# Reading an antibody interface with a putative Se/S carrier protein

How does an antibody grip a surface where exposed methionines and leucines lie among acids, bases and amides? Nonpolar side chains gain from being covered, but their polar neighbours pay for losing water unless the binder offers them new partners. This is the problem posed by a largely helical site on the target, a putative Se/S carrier protein-like domain-containing protein from Bacillota.

The target sequence, which may be a single domain of the protein, is: MNKQEYLIITFHSLDDAMDLDAKQTISMQGRLIPKPSVIDAGCGMCFSCQNKEMEKWKIFLEENQIHYEKIVKVVF

The starting antibody Fv is: VH: QVQLVQSGAEVKKPGASVKVSCKASGYNFTDYVMNWVRQAPRQGLEWMGMIGRSFGLARYAQKFKDRVTMTRDTSTSTVYMELSSLRSEDTAVYYCARLNYSDPDDTDDYWGQGTLVTVSS VL: DIVMTQTPLSLSVTPGQPASISCRSSESLLKPKGKDFLYWYLHKPGQPPQLLIYLVSNRASGVPDRFSGSGSGTDFTLKISRVEAEDVGVYYCMQSTRVPITFGGGTKVEIK

A model of the two together, with the target as the first chain:
Amino acid sequence: MNKQEYLIITFHSLDDAMDLDAKQTISMQGRLIPKPSVIDAGCGMCFSCQNKEMEKWKIFLEENQIHYEKIVKVVF
Amino acid sequence: QVQLVQSGAEVKKPGASVKVSCKASGYNFTDYVMNWVRQAPRQGLEWMGMIGRSFGLARYAQKFKDRVTMTRDTSTSTVYMELSSLRSEDTAVYYCARLNYSDPDDTDDYWGQGTLVTVSS
Amino acid sequence: DIVMTQTPLSLSVTPGQPASISCRSSESLLKPKGKDFLYWYLHKPGQPPQLLIYLVSNRASGVPDRFSGSGSGTDFTLKISRVEAEDVGVYYCMQSTRVPITFGGGTKVEIK
Repeated sequence: MNKQEYLIITFHSLDDAMDLDAKQTISMQGRLIPKPSVIDAGCGMCFSCQNKEMEKWKIFLEENQIHYEKIVKVVF
Repeated sequence: QVQLVQSGAEVKKPGASVKVSCKASGYNFTDYVMNWVRQAPRQGLEWMGMIGRSFGLARYAQKFKDRVTMTRDTSTSTVYMELSSLRSEDTAVYYCARLNYSDPDDTDDYWGQGTLVTVSS
Repeated sequence: DIVMTQTPLSLSVTPGQPASISCRSSESLLKPKGKDFLYWYLHKPGQPPQLLIYLVSNRASGVPDRFSGSGSGTDFTLKISRVEAEDVGVYYCMQSTRVPITFGGGTKVEIK
């Protein structure tokens, strides 16, 4: 199996996941995905970040008041 | 050109359901959220919820959560809003809208023409 | 829910005179950077709502420069420098900081 590194945002609720999905921009974009089995998170939907820079994502989320659980780098 | 065309006016009795359609054209339908907003007579605008970009995921305002269902048909680029257990206070014009949320590089806002739903006994 | 309170409820304005509409949120919309998620709409009878101002102070496409928006945090203002006959309608502020998206109660603008 060909494993790759992903930057994933997890959420406490589906509402929070959909908030990011609606507020993403050209420079800070990604897609909702089903929660990978390697991640323990409250919500069954996560966000797969196109840009892999964790600190930029933290700033973006906080500046736009988007609630999230955690941002993690995972391999799967 | 982006266009949102809604189904025609409806008259319903209390306790019935209504399903309003919104057909989108002129853009990639699955790249944007679709919102539903209503206005009752002599009332302000009220957000009802939205249907997301993929998987048919939807968020509903708490007031409507138990009575509203938003769905879509990607093959016809059509979004539906169904409101059940209708009451007289649900008489309103219902709008679908692709709202400008936060992206300064995508400043466009698009609204359907509105659908009058009248609930009368 | 974030409650948006508009004042006044109505304005009757002599053509060519200025108008000012206030919108106050029950919670701060303040962001560390960029403009708050605050929008202004004009709703004319028989038409869908029209976006006038996005992100506090940016005019939407085709909106005349007599419209301006300002404010931050909890207090926001829409100004019309010279009211014209085409400006008649009900103005709404809207926030999208947090679900549910909420609108102000509206301000009706009429020409004397």

All structures and changes in binding described here are predictions, not measurements. Binder residues are marked VH or VL, and those without a chain label belong to the target. Numbering runs sequentially along each chain and follows no antibody scheme. Each round edits the running best, which at first is the starting design.

1. VH Arg53, in CDR-H2, lies against Asp21 and Gln24 and hydrogen bonds to the latter, but it also sits near the like charge of Arg31. What does VH R53P do? Predicted binding is sharply reduced, and the edit is dropped. The variant cannot be placed reliably on the target, so it has no contacts to interpret. Losing arginine's reach and hydrogen bond donors probably costs much more than relief from repulsion could repay, and proline may also distort the loop.

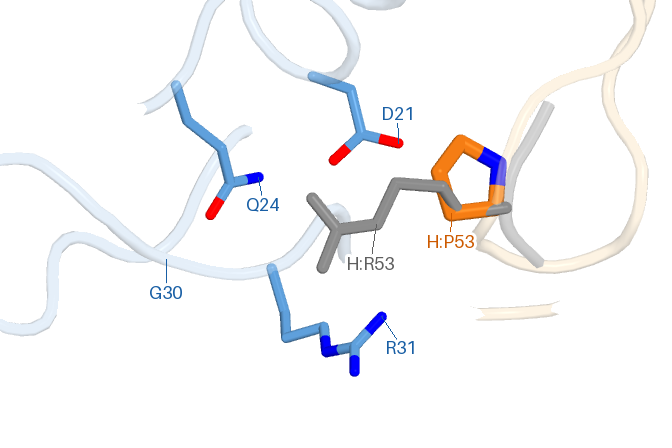
VH R53P is laid onto the earlier design's pose, with the old side chain gray, the new one orange and target residues Asp21, Gln24, Gly30 and Arg31 blue. These views use one predicted model apiece and draw its polar contacts as dashes; only those that persist from model to model count as bonds in the text.

2. Next door, VH Gly52 only grazes Met18. Does giving it a side chain with VH G52T make a difference? Predicted binding is about unchanged, so glycine stays. The threonine rests against Met18 and Asp21, while VH Leu57 loses Met18. VH Arg53 moves away from Arg31 and trades its hydrogen bond to Gln24 for one to the backbone of Ala22. The gains and losses seem to cancel.

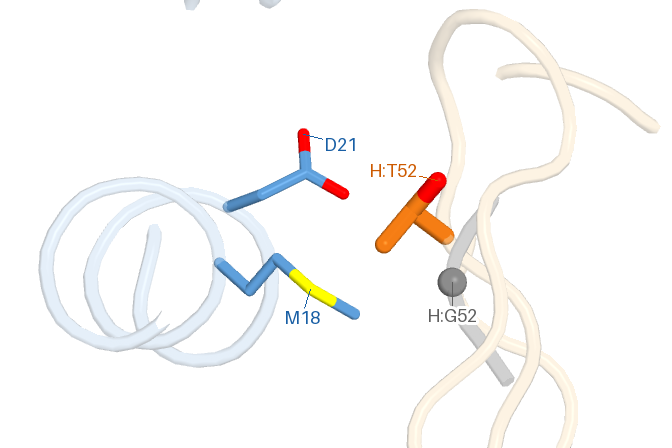
VH G52T is shown with target residues Met18 and Asp21.

3. VH Leu57, also in CDR-H2, leans on Met18. What follows when VH L57I moves the branch point of this side chain? The calculation has no real preference, and leucine is retained. Isoleucine touches Leu32 and Met45 as well as Met18, and VL Val99 meets Asp19, but VH Phe55 loses Met45. Hydrophobic contact may simply be shared out differently between neighbours.

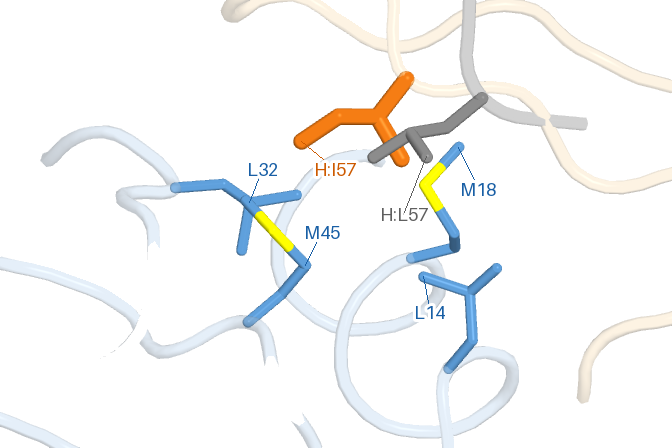
VH L57I is shown among target residues Leu14, Met18, Leu32 and Met45.

4. How does an aromatic ring fare in place of the same leucine against Met18, as in VH L57Y? Expected affinity stays much the same, and the starting design remains the running best. Tyrosine keeps the Met18 contact and finds no new partner. Its ring probably supplies the nonpolar surface that leucine does, with the extra bulk and hydroxyl going unused.

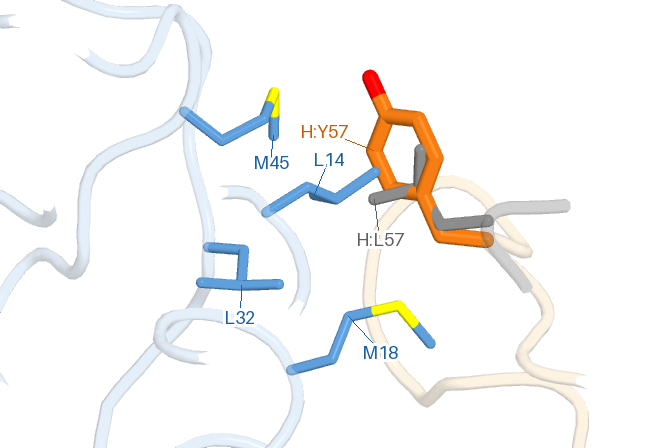
VH L57Y is shown among target residues Leu14, Met18, Leu32 and Met45.

5. In CDR-L1, VL Gly34 makes no lasting contact with the target. What comes of adding a methyl group through VL G34A? The modelled interface improves, and this variant becomes the running best. Alanine settles against Glu63 and Gln65, and the adjacent VL Lys35 gains a hydrogen bond to Asn64. Across the interface, VH Arg53 is no longer close to Arg31. The methyl may fill a small gap, and because alanine is less flexible than glycine, it may also steady the loop.

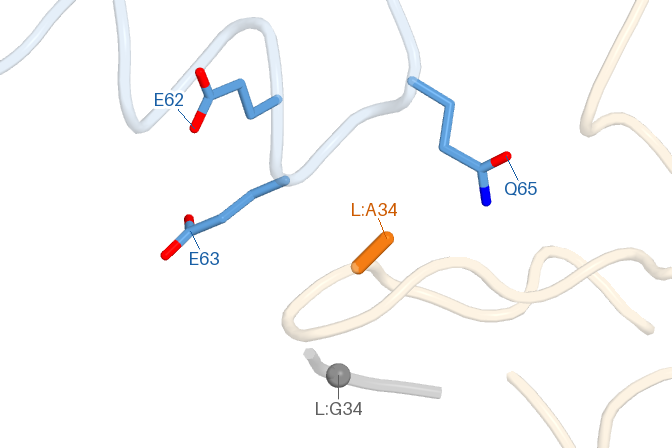
VL G34A is shown with target residues Glu62, Glu63 and Gln65, the old binder laid onto the new pose.

6. VH Pro104, in CDR-H3, also lacks a regular partner on the target. Does exchanging its rigid ring for an acid, VH P104D, matter? Predicted binding hardly moves, and proline stays. The aspartate just brushes Thr25. VL Arg98 gains contact with His67, and VL Val99 with Asp15 and Asp19, but VH Ser102 loses its hydrogen bond to the Lys23 backbone and VH Asp103 leaves Thr25. Contact appears to shift from one loop to another without net benefit.

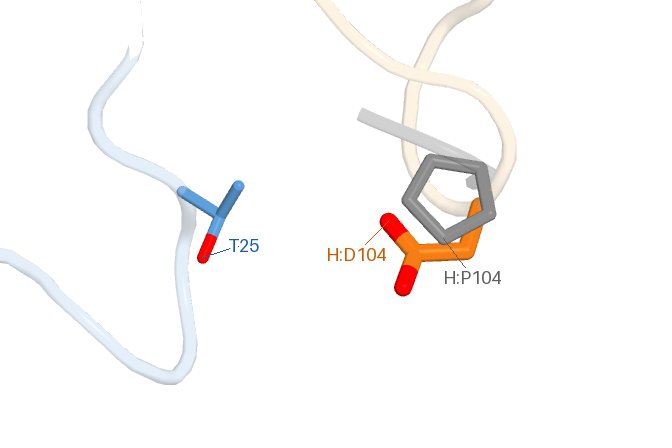
VH P104D is shown beside target residue Thr25.

7. In the running best, VH Leu57 touches both Leu14 and Met18. How does the long, charged side chain of VH L57R compare? The edit is expected to reduce affinity and is set aside. Arginine keeps Met18 but loses Leu14. Elsewhere, VH Thr30 and VH Asp31 gain polar contacts with Arg31, and VH Arg53 bonds to the backbone of Gly30 in place of that of Asp21. Since isoleucine and tyrosine are tolerated here, the likely trouble is the cost of holding a charge against a nonpolar patch.

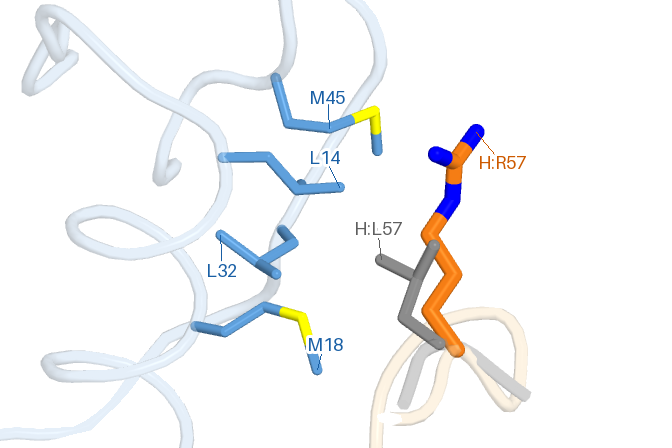
VH L57R is shown among target residues Leu14, Met18, Leu32 and Met45.

8. VH Ser102, in CDR-H3, hydrogen bonds to Asn64 and to the backbone of Lys23. What happens when VH S102T keeps the hydroxyl and adds a methyl? The two designs come out about level in the calculation, so serine remains. Threonine preserves the bond to Lys23 but merely rests against Asn64, and VH Arg53 loses its bond to the Asp21 backbone. The added packing may roughly offset the lost hydrogen bonding.

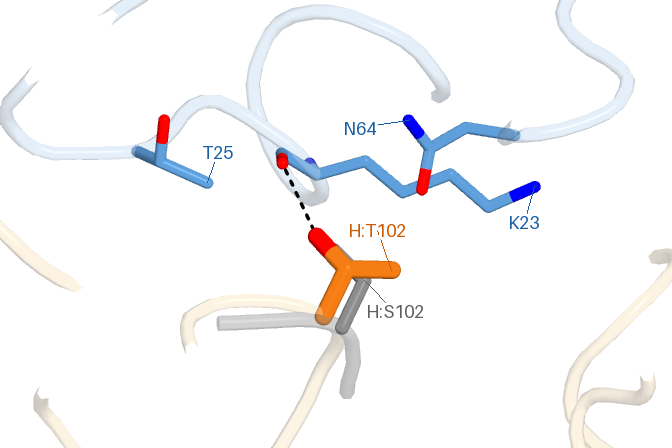
VH S102T is shown with target residues Lys23, Thr25 and Asn64.

9. VH Arg53 now lies along Asp21 and Gln24, hydrogen bonding to Gln24 and to the Asp21 backbone. What is the effect of VH R53N, which offers a shorter, neutral hydrogen bond donor? It is strongly disfavored by the calculation, and arginine is kept. As with proline, no dependable bound arrangement emerges. Asparagine does not restrict the backbone as proline does, so the two results together suggest that arginine's length, its charge or both are what count.

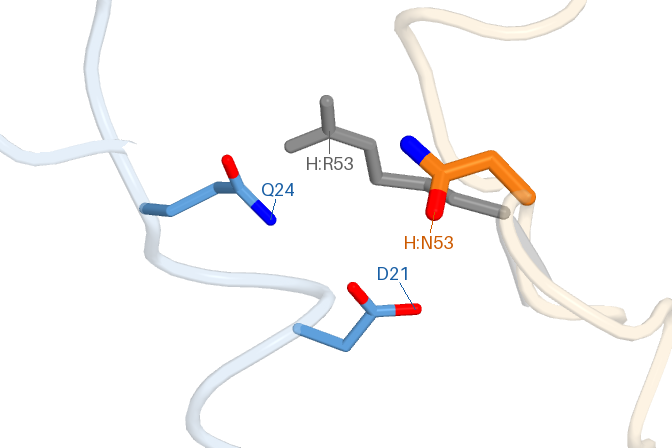
VH R53N is laid onto the earlier design's pose beside target residues Asp21 and Gln24.

10. VL Lys35, in CDR-L1, hydrogen bonds to Asn64 and uses its main chain to bond with Gln65 and the Glu63 backbone. How does the loop respond to the nonpolar side chain of VL K35L? The modelled interface deteriorates, and lysine stays. Leucine holds no persistent contact with the target, so even the main-chain bonds disappear. The lysine side chain, which is well suited to this acidic and polar stretch, probably helps to hold its own backbone in position.

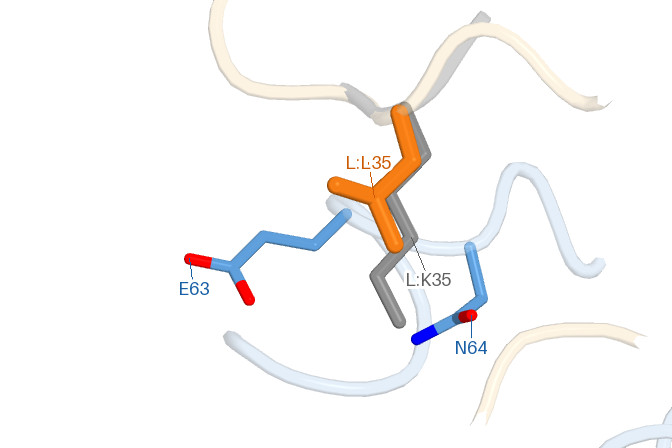
VL K35L is shown with target residues Glu63 and Asn64.

11. The neighbouring VL Asp36 has no stable contact with the target. Does lengthening it by one methylene, VL D36E, change anything? Predicted binding is improved, and the edit joins VL G34A in the running best. Glutamate makes no stable contact either, so the contacts do not explain the result. An indirect effect on the shape or electrostatics of CDR-L1 is possible.

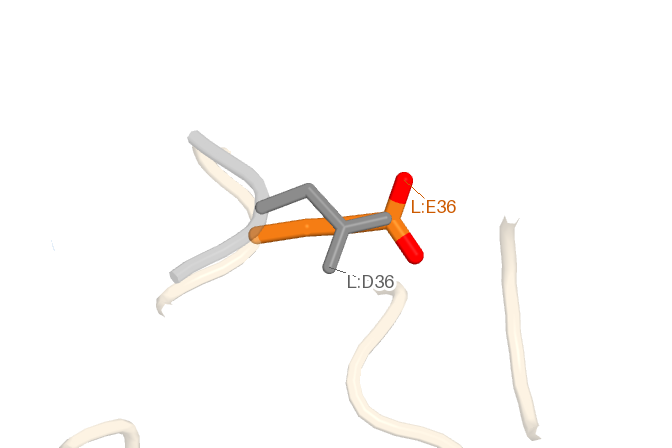
VL D36E is shown with no target residue near enough to be drawn.

12. VH Asp105, in CDR-H3, is another acid without a steady partner on the target. What does the large indole of VH D105W bring? Expected affinity is essentially the same, and the edit is not carried forward. Tryptophan likewise fails to engage the target. A large side chain presumably offers little when it has no surface to lie against.

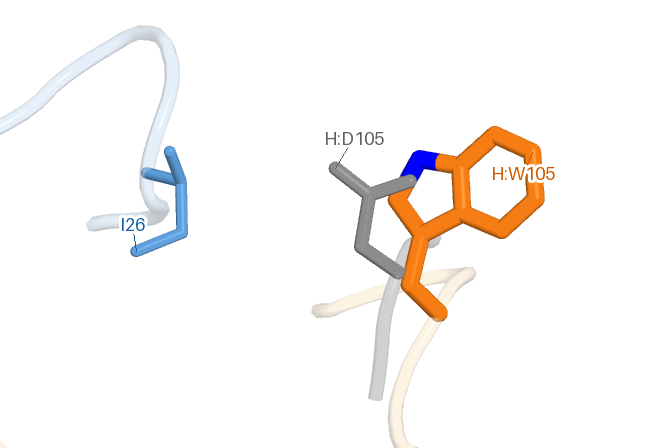
VH D105W is shown with target residue Ile26.

13. In CDR-L3, VL Thr97 touches Gln65 and hydrogen bonds to Lys23 through its own backbone. What results when VL T97L replaces its hydroxyl-bearing side chain with a larger hydrocarbon? The edit is expected to enhance affinity and enters the running best. Leucine keeps both contacts. Elsewhere, VH Phe55 reaches Leu32, VH Asp103 bonds to the Ile26 backbone and VL Lys35 presses against Asn64. In exchange, VH Met50 loses Met18, VH Leu57 loses Met45 and the VH Arg53 backbone loses a bond to Asp21. The hydroxyl seems dispensable, and the added bulk may reseat the Fv, although no single contact clearly accounts for the gain.

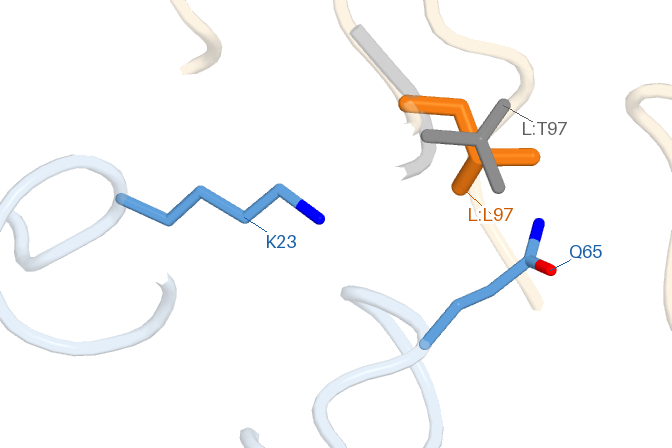
VL T97L is shown with target residues Lys23 and Gln65.

14. Further along CDR-L3, VL Val99 has no consistent target contact in the running best. How does a small polar residue do there, with VL V99S? The calculation rates it about equal, and valine is retained. Serine also stays clear of the target. VH Arg53 gains contacts with Asp21 and Arg31, and VH Arg59 bonds to the Asp15 backbone, while VH Phe55 loses Leu32. The position appears peripheral, and the distant shifts seem to balance.

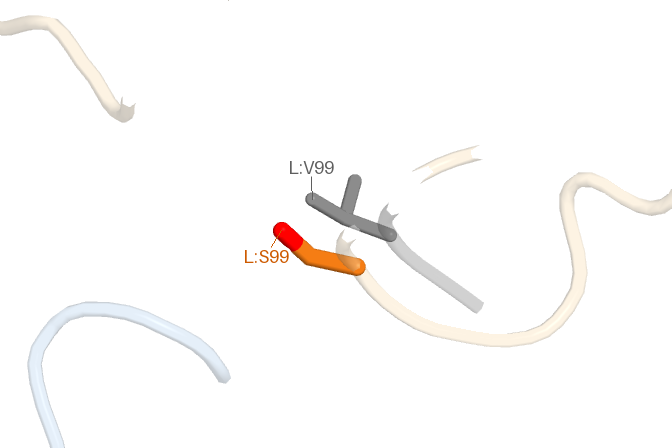
VL V99S is shown with no target residue near enough to be drawn.

15. VL Arg98, in the same loop, forms a salt bridge with Asp19 and hydrogen bonds to His67 and the Gln65 backbone, while lying near the positive Lys23. What happens when VL R98G removes the whole side chain? Predicted binding is about unchanged, and the running best keeps its arginine. Glycine retains none of these contacts, and the only gain is that VH Arg53 touches Arg31. The bonds made by VL Arg98 may do little more than pay for shedding water, fixing a flexible side chain and approaching a like charge.

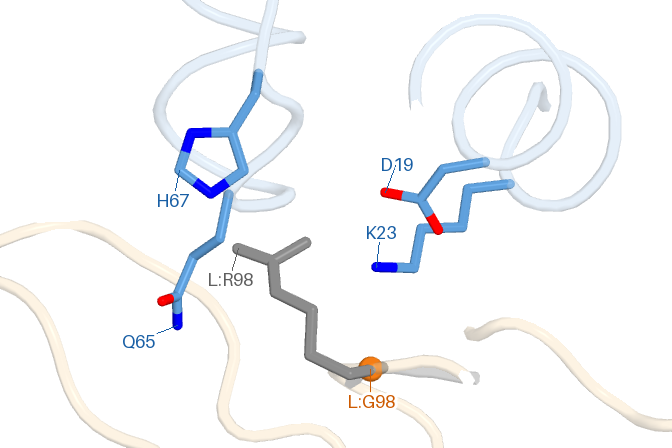
VL R98G is shown with target residues Asp19, Lys23, Gln65 and His67.

The best design overall carries VL G34A/D36E/T97L. Its predicted binding is greatly improved over the start, and its interface is modelled with moderate confidence.

Its sequence is: VH: QVQLVQSGAEVKKPGASVKVSCKASGYNFTDYVMNWVRQAPRQGLEWMGMIGRSFGLARYAQKFKDRVTMTRDTSTSTVYMELSSLRSEDTAVYYCARLNYSDPDDTDDYWGQGTLVTVSS VL: DIVMTQTPLSLSVTPGQPASISCRSSESLLKPKAKEFLYWYLHKPGQPPQLLIYLVSNRASGVPDRFSGSGSGTDFTLKISRVEAEDVGVYYCMQSLRVPITFGGGTKVEIK

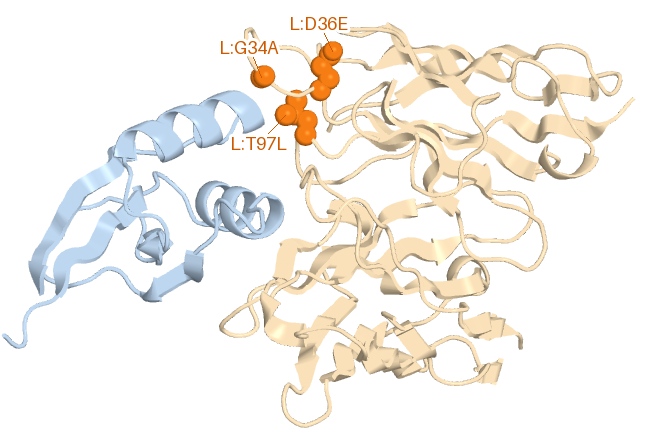
The whole final complex is shown with the target pale blue, the binder pale orange and the side chains that differ from the start as orange spheres.

Against this target, the predictions favor a long, positive side chain at VH 53, where arginine finally forms a salt bridge with Asp21 and a hydrogen bond with Gln24. Beside it, VH Phe55 and VH Leu57 cover the nonpolar patch of Leu14, Met18, Leu32 and Met45, and leucine, isoleucine and tyrosine serve about equally at VH 57. Salt bridges from VH Asp31 to Arg31 and from VH Arg59 to Asp15 flank the patch in the model, though no edit tests them.

On the VL side, the calculation prefers alanine to glycine at VL 34 and lysine to leucine at VL 35, both facing the stretch from Glu63 to Gln65. It also favors leucine at VL 97 against Gln65 and, for unclear reasons, glutamate at VL 36. Edits at VH 52, 102, 104 and 105 and at VL 98 and 99 make little computed difference, even where contacts are visibly gained or lost. What the predictions advise against is replacing VH Arg53 with a short, neutral residue, putting a positive charge on the nonpolar patch at VH 57, and trading the hydrogen bonding of VL Lys35 for a hydrophobic side chain.